# Single mutations in a nanobody designed against an archaeal BrnT family toxin

Target, an archaeal BrnT family toxin: MVNWNNLDLEFDKHAFKHGIKDYEIEQIFKGKIYKRKIYFNKELRYQVIGEVFGKLMMVIAVPLGNDRLNVFSARMAPEYKEIYDNKAK

Starting binder, a nanobody (VHH): QVQLQESGGGLVQPGGSLRLSCAASGLTFSGNDVSWYRQAPGKERELVATTPGNGGSTQYADSVKGRFTISRDNAKNTVSLQMNSLKPEDTAVYYCNLTQRRGNRARFYWGQGTQVTVSS

Co-folded model of the target and the binder:
Amino acid sequence: MVNWNNLDLEFDKHAFKHGIKDYEIEQIFKGKIYKRKIYFNKELRYQVIGEVFGKLMMVIAVPLGNDRLNVFSARMAPEYKEIYDNKAK
Amino acid sequence: QVQLQESGGGLVQPGGSLRLSCAASGLTFSGNDVSWYRQAPGKERELVATTPGNGGSTQYADSVKGRFTISRDNAKNTVSLQMNSLKPEDTAVYYCNLTQRRGNRARFYWGQGTQVTVSS
């Protein structure tokens, strides 16, 4: 029940290790995205794919309730182009 | 509490210019990320321009580079989008977005939008 138009993001310190800037991660969530639920050790994660100024990026986020997400990692994700072009909304 | 209000939209001929403005109450633009998005009928919302609050570079969508300029006036607590050489494909509702950064947190605020129509 995440309201994707009213997010409150918390950045894990490891979210930036692949060189994606905080404002780029924020722009992913504000635009057209492909998102799906994934589970790691029975814990819910969101995989979010978005495009920022022609660069395709992927974010892994942990829901914390109350429209809060912990952004755990972010990286370039050109391999997701086909899925993004076909399914992002 | 926090409110963003866009203004300056309207009807303009191709090749014309408009200047959009976004004013905030309850929160300042200084130090926060500000972006303009637009949404045309039947399409998804797209990023137009962004200016980070942390000293990062201003960026523009390829479709508006050289025609649009985002600027801040922190003293007036406003952000503007100067739109020159307007084209029919620029027709959309334009939204101001403020992303408030506090430490490792970022919270999004959106305005209600202002209509821009480029038509003969």

The site comprised a helical stretch of the target, including D22, E26, Q27 and K30, a strand running from D8 to F11, and nearby loop residues such as F53. The binder's CDR3 ran along the strand, while its framework met the helix and F53.

All structures and changes in binding described here were computed, and none was measured experimentally. Residues are numbered sequentially along each chain, without an antibody numbering scheme. Each variant carried one binder mutation and was compared with the reference, the best design up to that point.

## 1. T to Q at position 99

This CDR3 mutation was predicted to destabilize the complex severely. The binder's T99 had rested against target E26 and hydrogen-bonded to K30, whereas the variant could not be placed reliably. Glutamine can also form hydrogen bonds, but may have been too long for this spot.

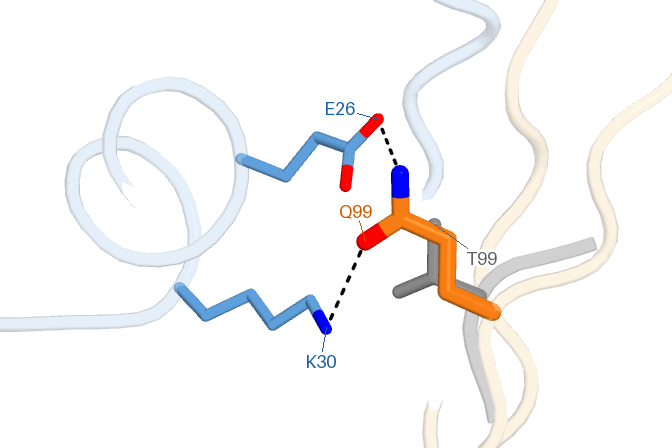
T to Q at position 99 near target E26 and K30, with the old side chain gray, the new one orange and target residues blue. In every panel, a dashed line is a polar contact in that particular model; a bond that most other predictions lack is treated as absent in the text.

## 2. R to Y at position 101

Tyrosine at this CDR3 position was predicted to be harmless but brought no gain, so the reference stood. The binder's R101 had formed salt bridges with target D22 and E26, while Y101 made no lasting contact. Those salt bridges therefore seemed dispensable.

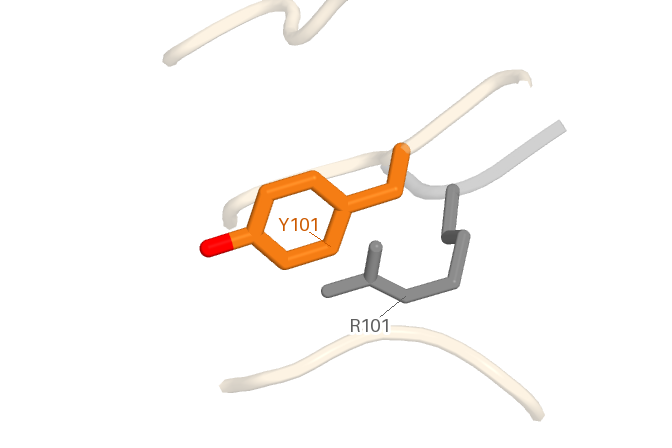
R to Y at position 101, with the old binder overlaid on the new pose and no target residue near enough to draw.

## 3. N to R at position 104

Predicted binding was essentially unchanged, and the mutation was not kept. In CDR3, both N104 and R104 hydrogen-bonded to the backbone of target F11, and the arginine also leaned against that residue. The tolerance suggested that this position worked largely through its main chain.

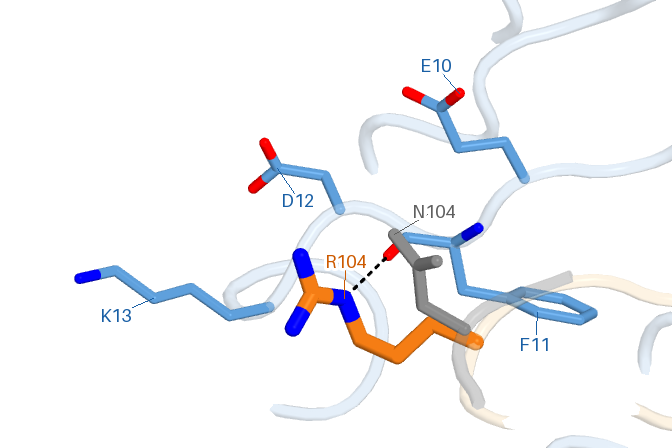
N to R at position 104, beside target E10, F11, D12 and K13.

## 4. R to Y at position 107

The mutation was predicted to weaken binding. R107, in CDR3, had only grazed target L7 and D8, yet the variant had no dependable binding geometry. Such light contacts did not explain the result, although losing a positive charge near D8 may have contributed.

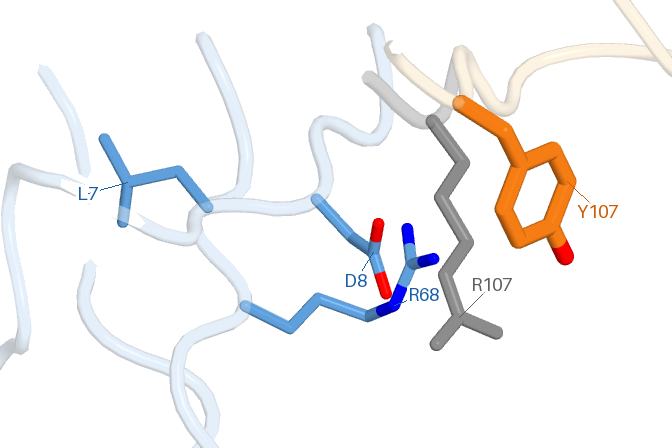
R to Y at position 107, beside target L7, D8 and R68.

## 5. F to Q at position 108

Glutamine here was predicted to be very harmful. The CDR3 residue F108 had nestled among target L7, L9, E26, F29 and K30, and shared a backbone hydrogen bond with L7. No credible complex emerged for the variant, probably because a polar amide was a poor substitute in this largely hydrophobic pocket.

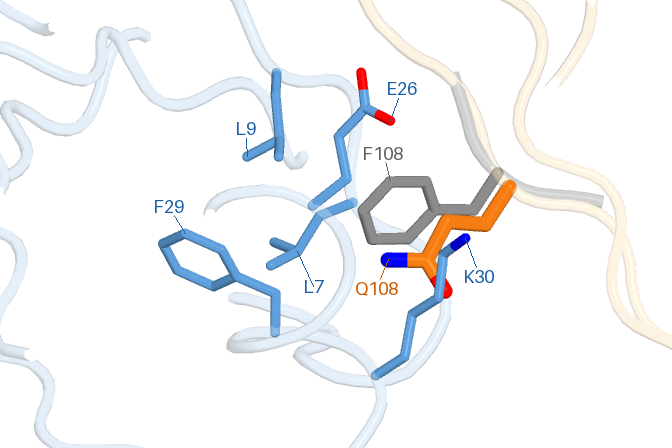
F to Q at position 108, among target L7, L9, E26, F29 and K30.

## 6. F to Y at position 108

This mutation was predicted to weaken binding sharply, and the binder's placement became uncertain. Tyrosine only adds a hydroxyl to the ring that had lain against target L9 and F29, so the pocket appeared to have little tolerance for extra length or polarity.

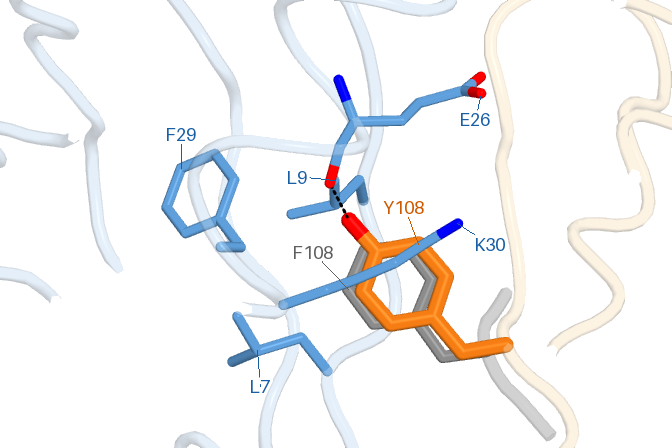
F to Y at position 108, with target L7, L9, E26, F29 and K30.

## 7. F to V at position 108

Valine was predicted to destabilize the complex greatly, again leaving no trustworthy model. It is hydrophobic, but short and branched, and presumably could not span the space that the phenyl ring had filled between the target's strand and helix.

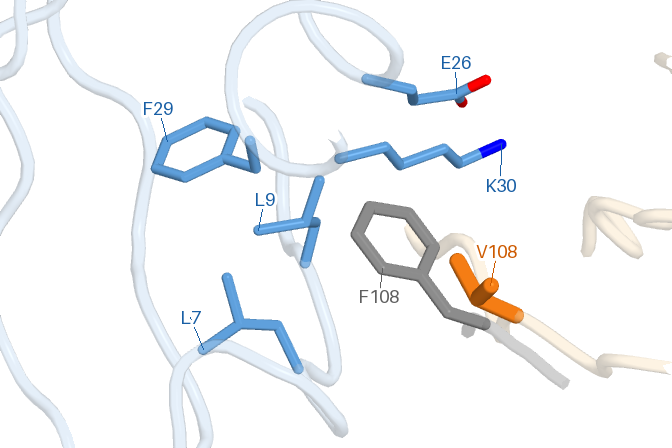
F to V at position 108, surrounded by target L7, L9, E26, F29 and K30.

## 8. D to S at position 33

This CDR1 mutation was predicted to be helpful, and the variant became the reference. The binder's D33 had placed a negative charge close to target E26, whereas neutral S33 merely brushed it. Relief of that repulsion was the likely benefit. Elsewhere, binder R101 came to rest on target F11, and F108 lost its backbone bond to target L7.

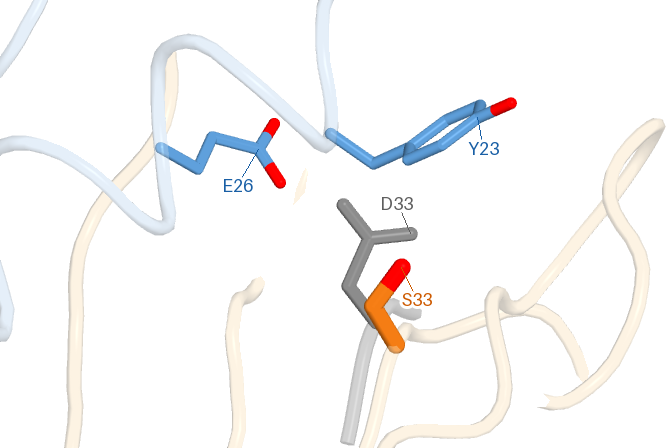
D to S at position 33, near target Y23 and E26.

## 9. R to N at position 105

Asparagine at this CDR3 position was predicted to be harmful. R105 had formed a salt bridge with target D8 and lain against E10 and R68, while N105 scarcely reached L9 and E10. Binder N104 also lost a hydrogen bond to target F11. Attraction to the acidic strand apparently outweighed any repulsion from R68.

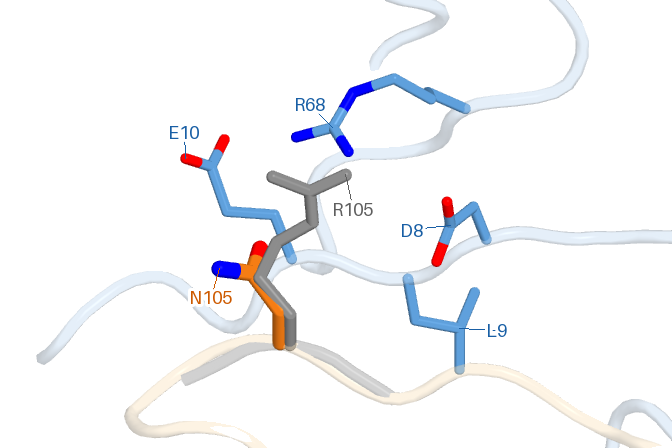
R to N at position 105, beside target D8, L9, E10 and R68.

## 10. F to Y at position 108

On the reference containing S33, this mutation was predicted to destabilize the complex, though less drastically than before. Y108 kept the ring's pocket contacts, touched target L7 and hydrogen-bonded to the backbone of E26. However, binder R107 lost its contacts with target N6 and D8, suggesting that accommodating the hydroxyl disturbed the loop.

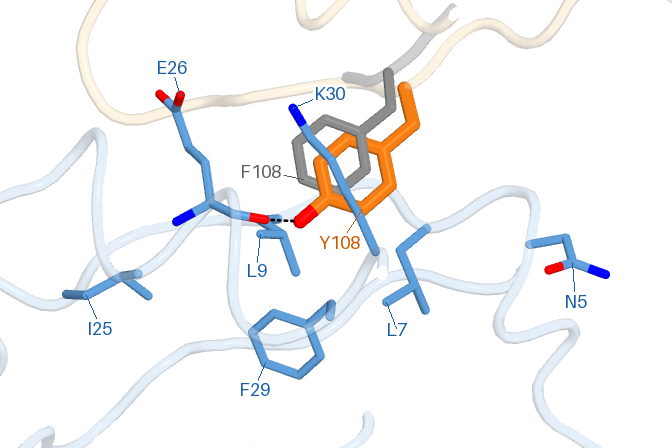
F to Y at position 108, with target N5, L7, L9, I25, E26, F29 and K30.

## 11. A to F at position 106

The mutation was predicted to strengthen binding and was carried forward alongside S33. In CDR3, A106 had touched target F11 and E26 and formed a backbone hydrogen bond with L9. F106 retained all three and added packing against L9 and E10. The ring probably filled space that alanine had left empty, outweighing small contact losses at binder R101 and R107.

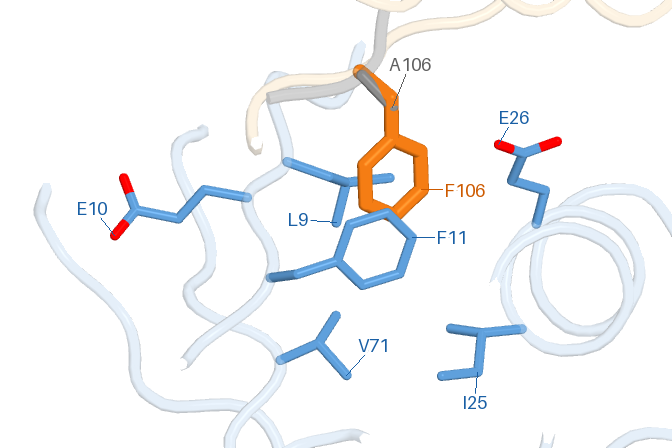
A to F at position 106, among target L9, E10, F11, I25, E26 and V71.

## 12. N to Y at position 104

Tyrosine here was predicted to be highly harmful. N104 had hydrogen-bonded to the backbone of target F11, but the variant found no reliable placement. Since arginine had been tolerated in the starting design, size alone was an unlikely cause, and the contacts left the reason unresolved.

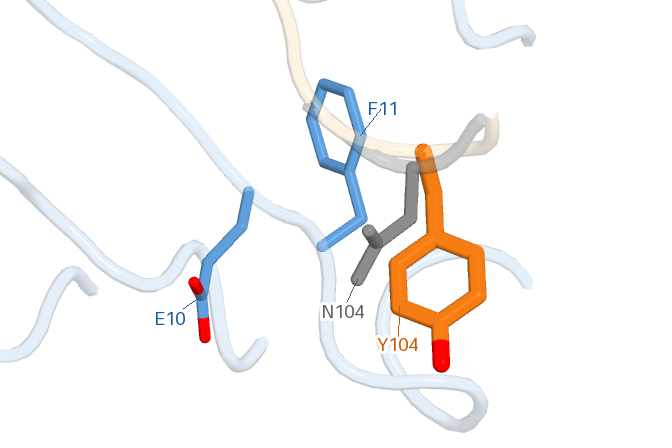
N to Y at position 104, beside target E10 and F11.

## 13. F to L at position 108

Leucine was predicted to weaken binding greatly. The phenyl ring had packed against target L9, E26, F29 and K30, and without it the complex could not be modelled convincingly. Together with the other substitutions here, this suggested that the pocket required a flat, nonpolar ring.

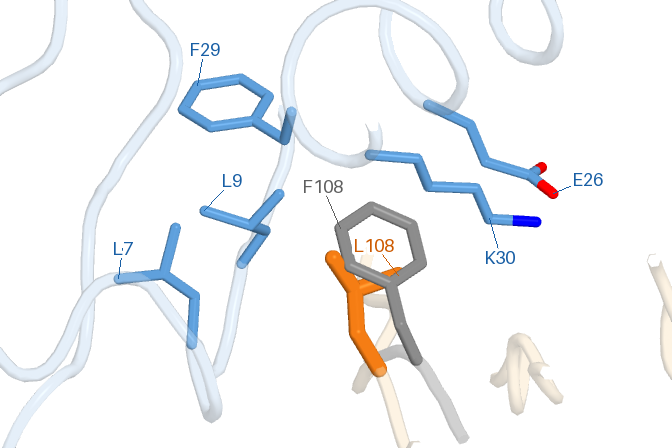
F to L at position 108, among target L7, L9, E26, F29 and K30.

## 14. S to G at position 35

This CDR1 mutation was predicted to destabilize the complex markedly. S35 had hydrogen-bonded to target Q27, whereas glycine made no persistent contact. Binder L47 and T50 also lost their hold on Q27, and T50 left target F53. The small hydroxyl thus seemed to secure a wider patch.

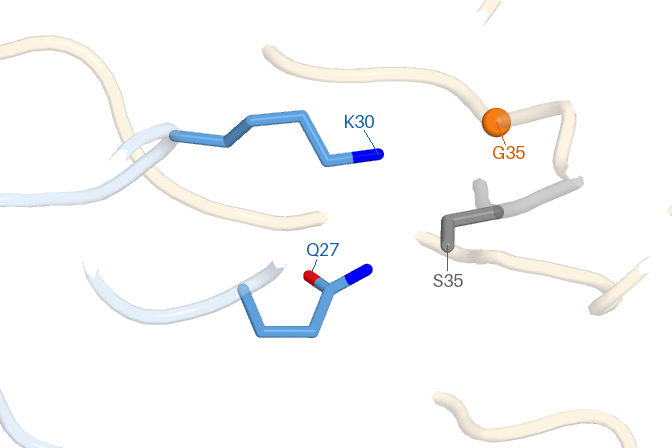
S to G at position 35, near target Q27 and K30.

## 15. R to L at position 107

A large loss of binding was predicted. In this reference R107 had hydrogen-bonded to target N6, which leucine's side chain cannot do, and L107 did not engage the target consistently. Binder N104, F106 and F108 each lost a contact, despite a few gains along the helix. As with tyrosine, the cause may have been removal of a long, charged side chain near target D8.

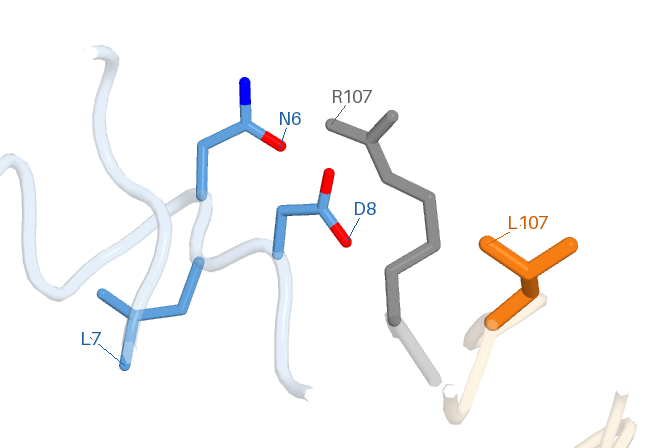
R to L at position 107, beside target N6, L7 and D8.

## 16. R to Y at position 101

With S33 and F106 present, this mutation was predicted to stabilize the complex substantially, and the variant became the reference. R101 had touched target F11 and formed a salt bridge with D22. Y101 gave up that bridge, but packed against both F11 and E26 and hydrogen-bonded to E26, as binder T99 now also did.

The same mutation had been neutral in the starting design. The intervening changes may have positioned the ring to reach the target, although no variant separated their roles.

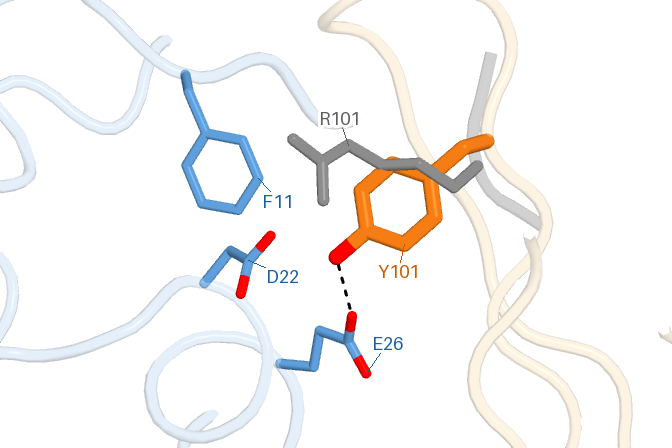
R to Y at position 101, near target F11, D22 and E26.

## 17. R to T at position 105

Threonine was predicted to be strongly harmful. T105 packed against target L9 and E10 but could not replace the salt bridge from R105 to D8. Binder Y101 also lost its packing on target F11 and E26. As with asparagine, a short, neutral side chain seemed unable to anchor the loop.

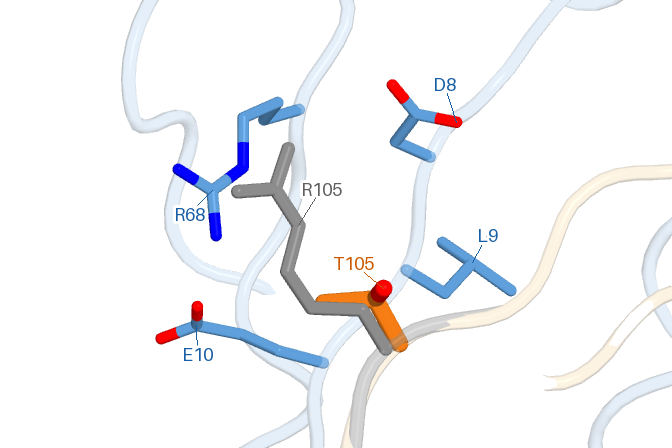
R to T at position 105, beside target D8, L9, E10 and R68.

## The best design and the target's preferences

Best design: QVQLQESGGGLVQPGGSLRLSCAASGLTFSGNSVSWYRQAPGKERELVATTPGNGGSTQYADSVKGRFTISRDNAKNTVSLQMNSLKPEDTAVYYCNLTQYRGNRFRFYWGQGTQVTVSS

This design combined D to S at position 33, A to F at position 106 and R to Y at position 101. It gave a confidently modelled interface and was predicted to bind much more strongly than the starting nanobody.

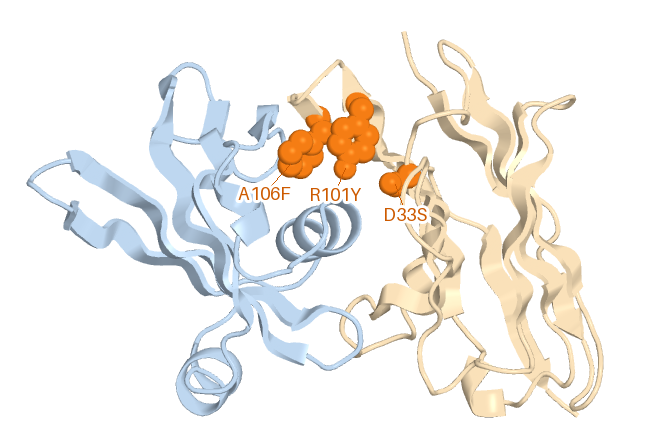
The final complex, with the target pale blue, the binder pale orange and the side chains that differ from the start as orange spheres.

The predictions favored a CDR3 that paired with the target's strand through the backbones of binder positions 104 and 106. Phenylalanine at 108 suited the pocket by target L9 and F29, while F106 and, in the improved background, Y101 covered target F11 and E26. Arginine was preferred at 105 and 107, both of which formed salt bridges with target D8 in the best design. Along the helix, small hydroxyl-bearing residues were favored: binder S33 and T99 hydrogen-bonded to target E26, T99 also to K30, and S35 to Q27.

The predictions argued against a negative charge near target E26, and against every replacement tried at binder positions 35, 99, 105, 107 and 108. Aromatic rings were not a general solution, since tyrosine was disfavored at 104, 107 and 108.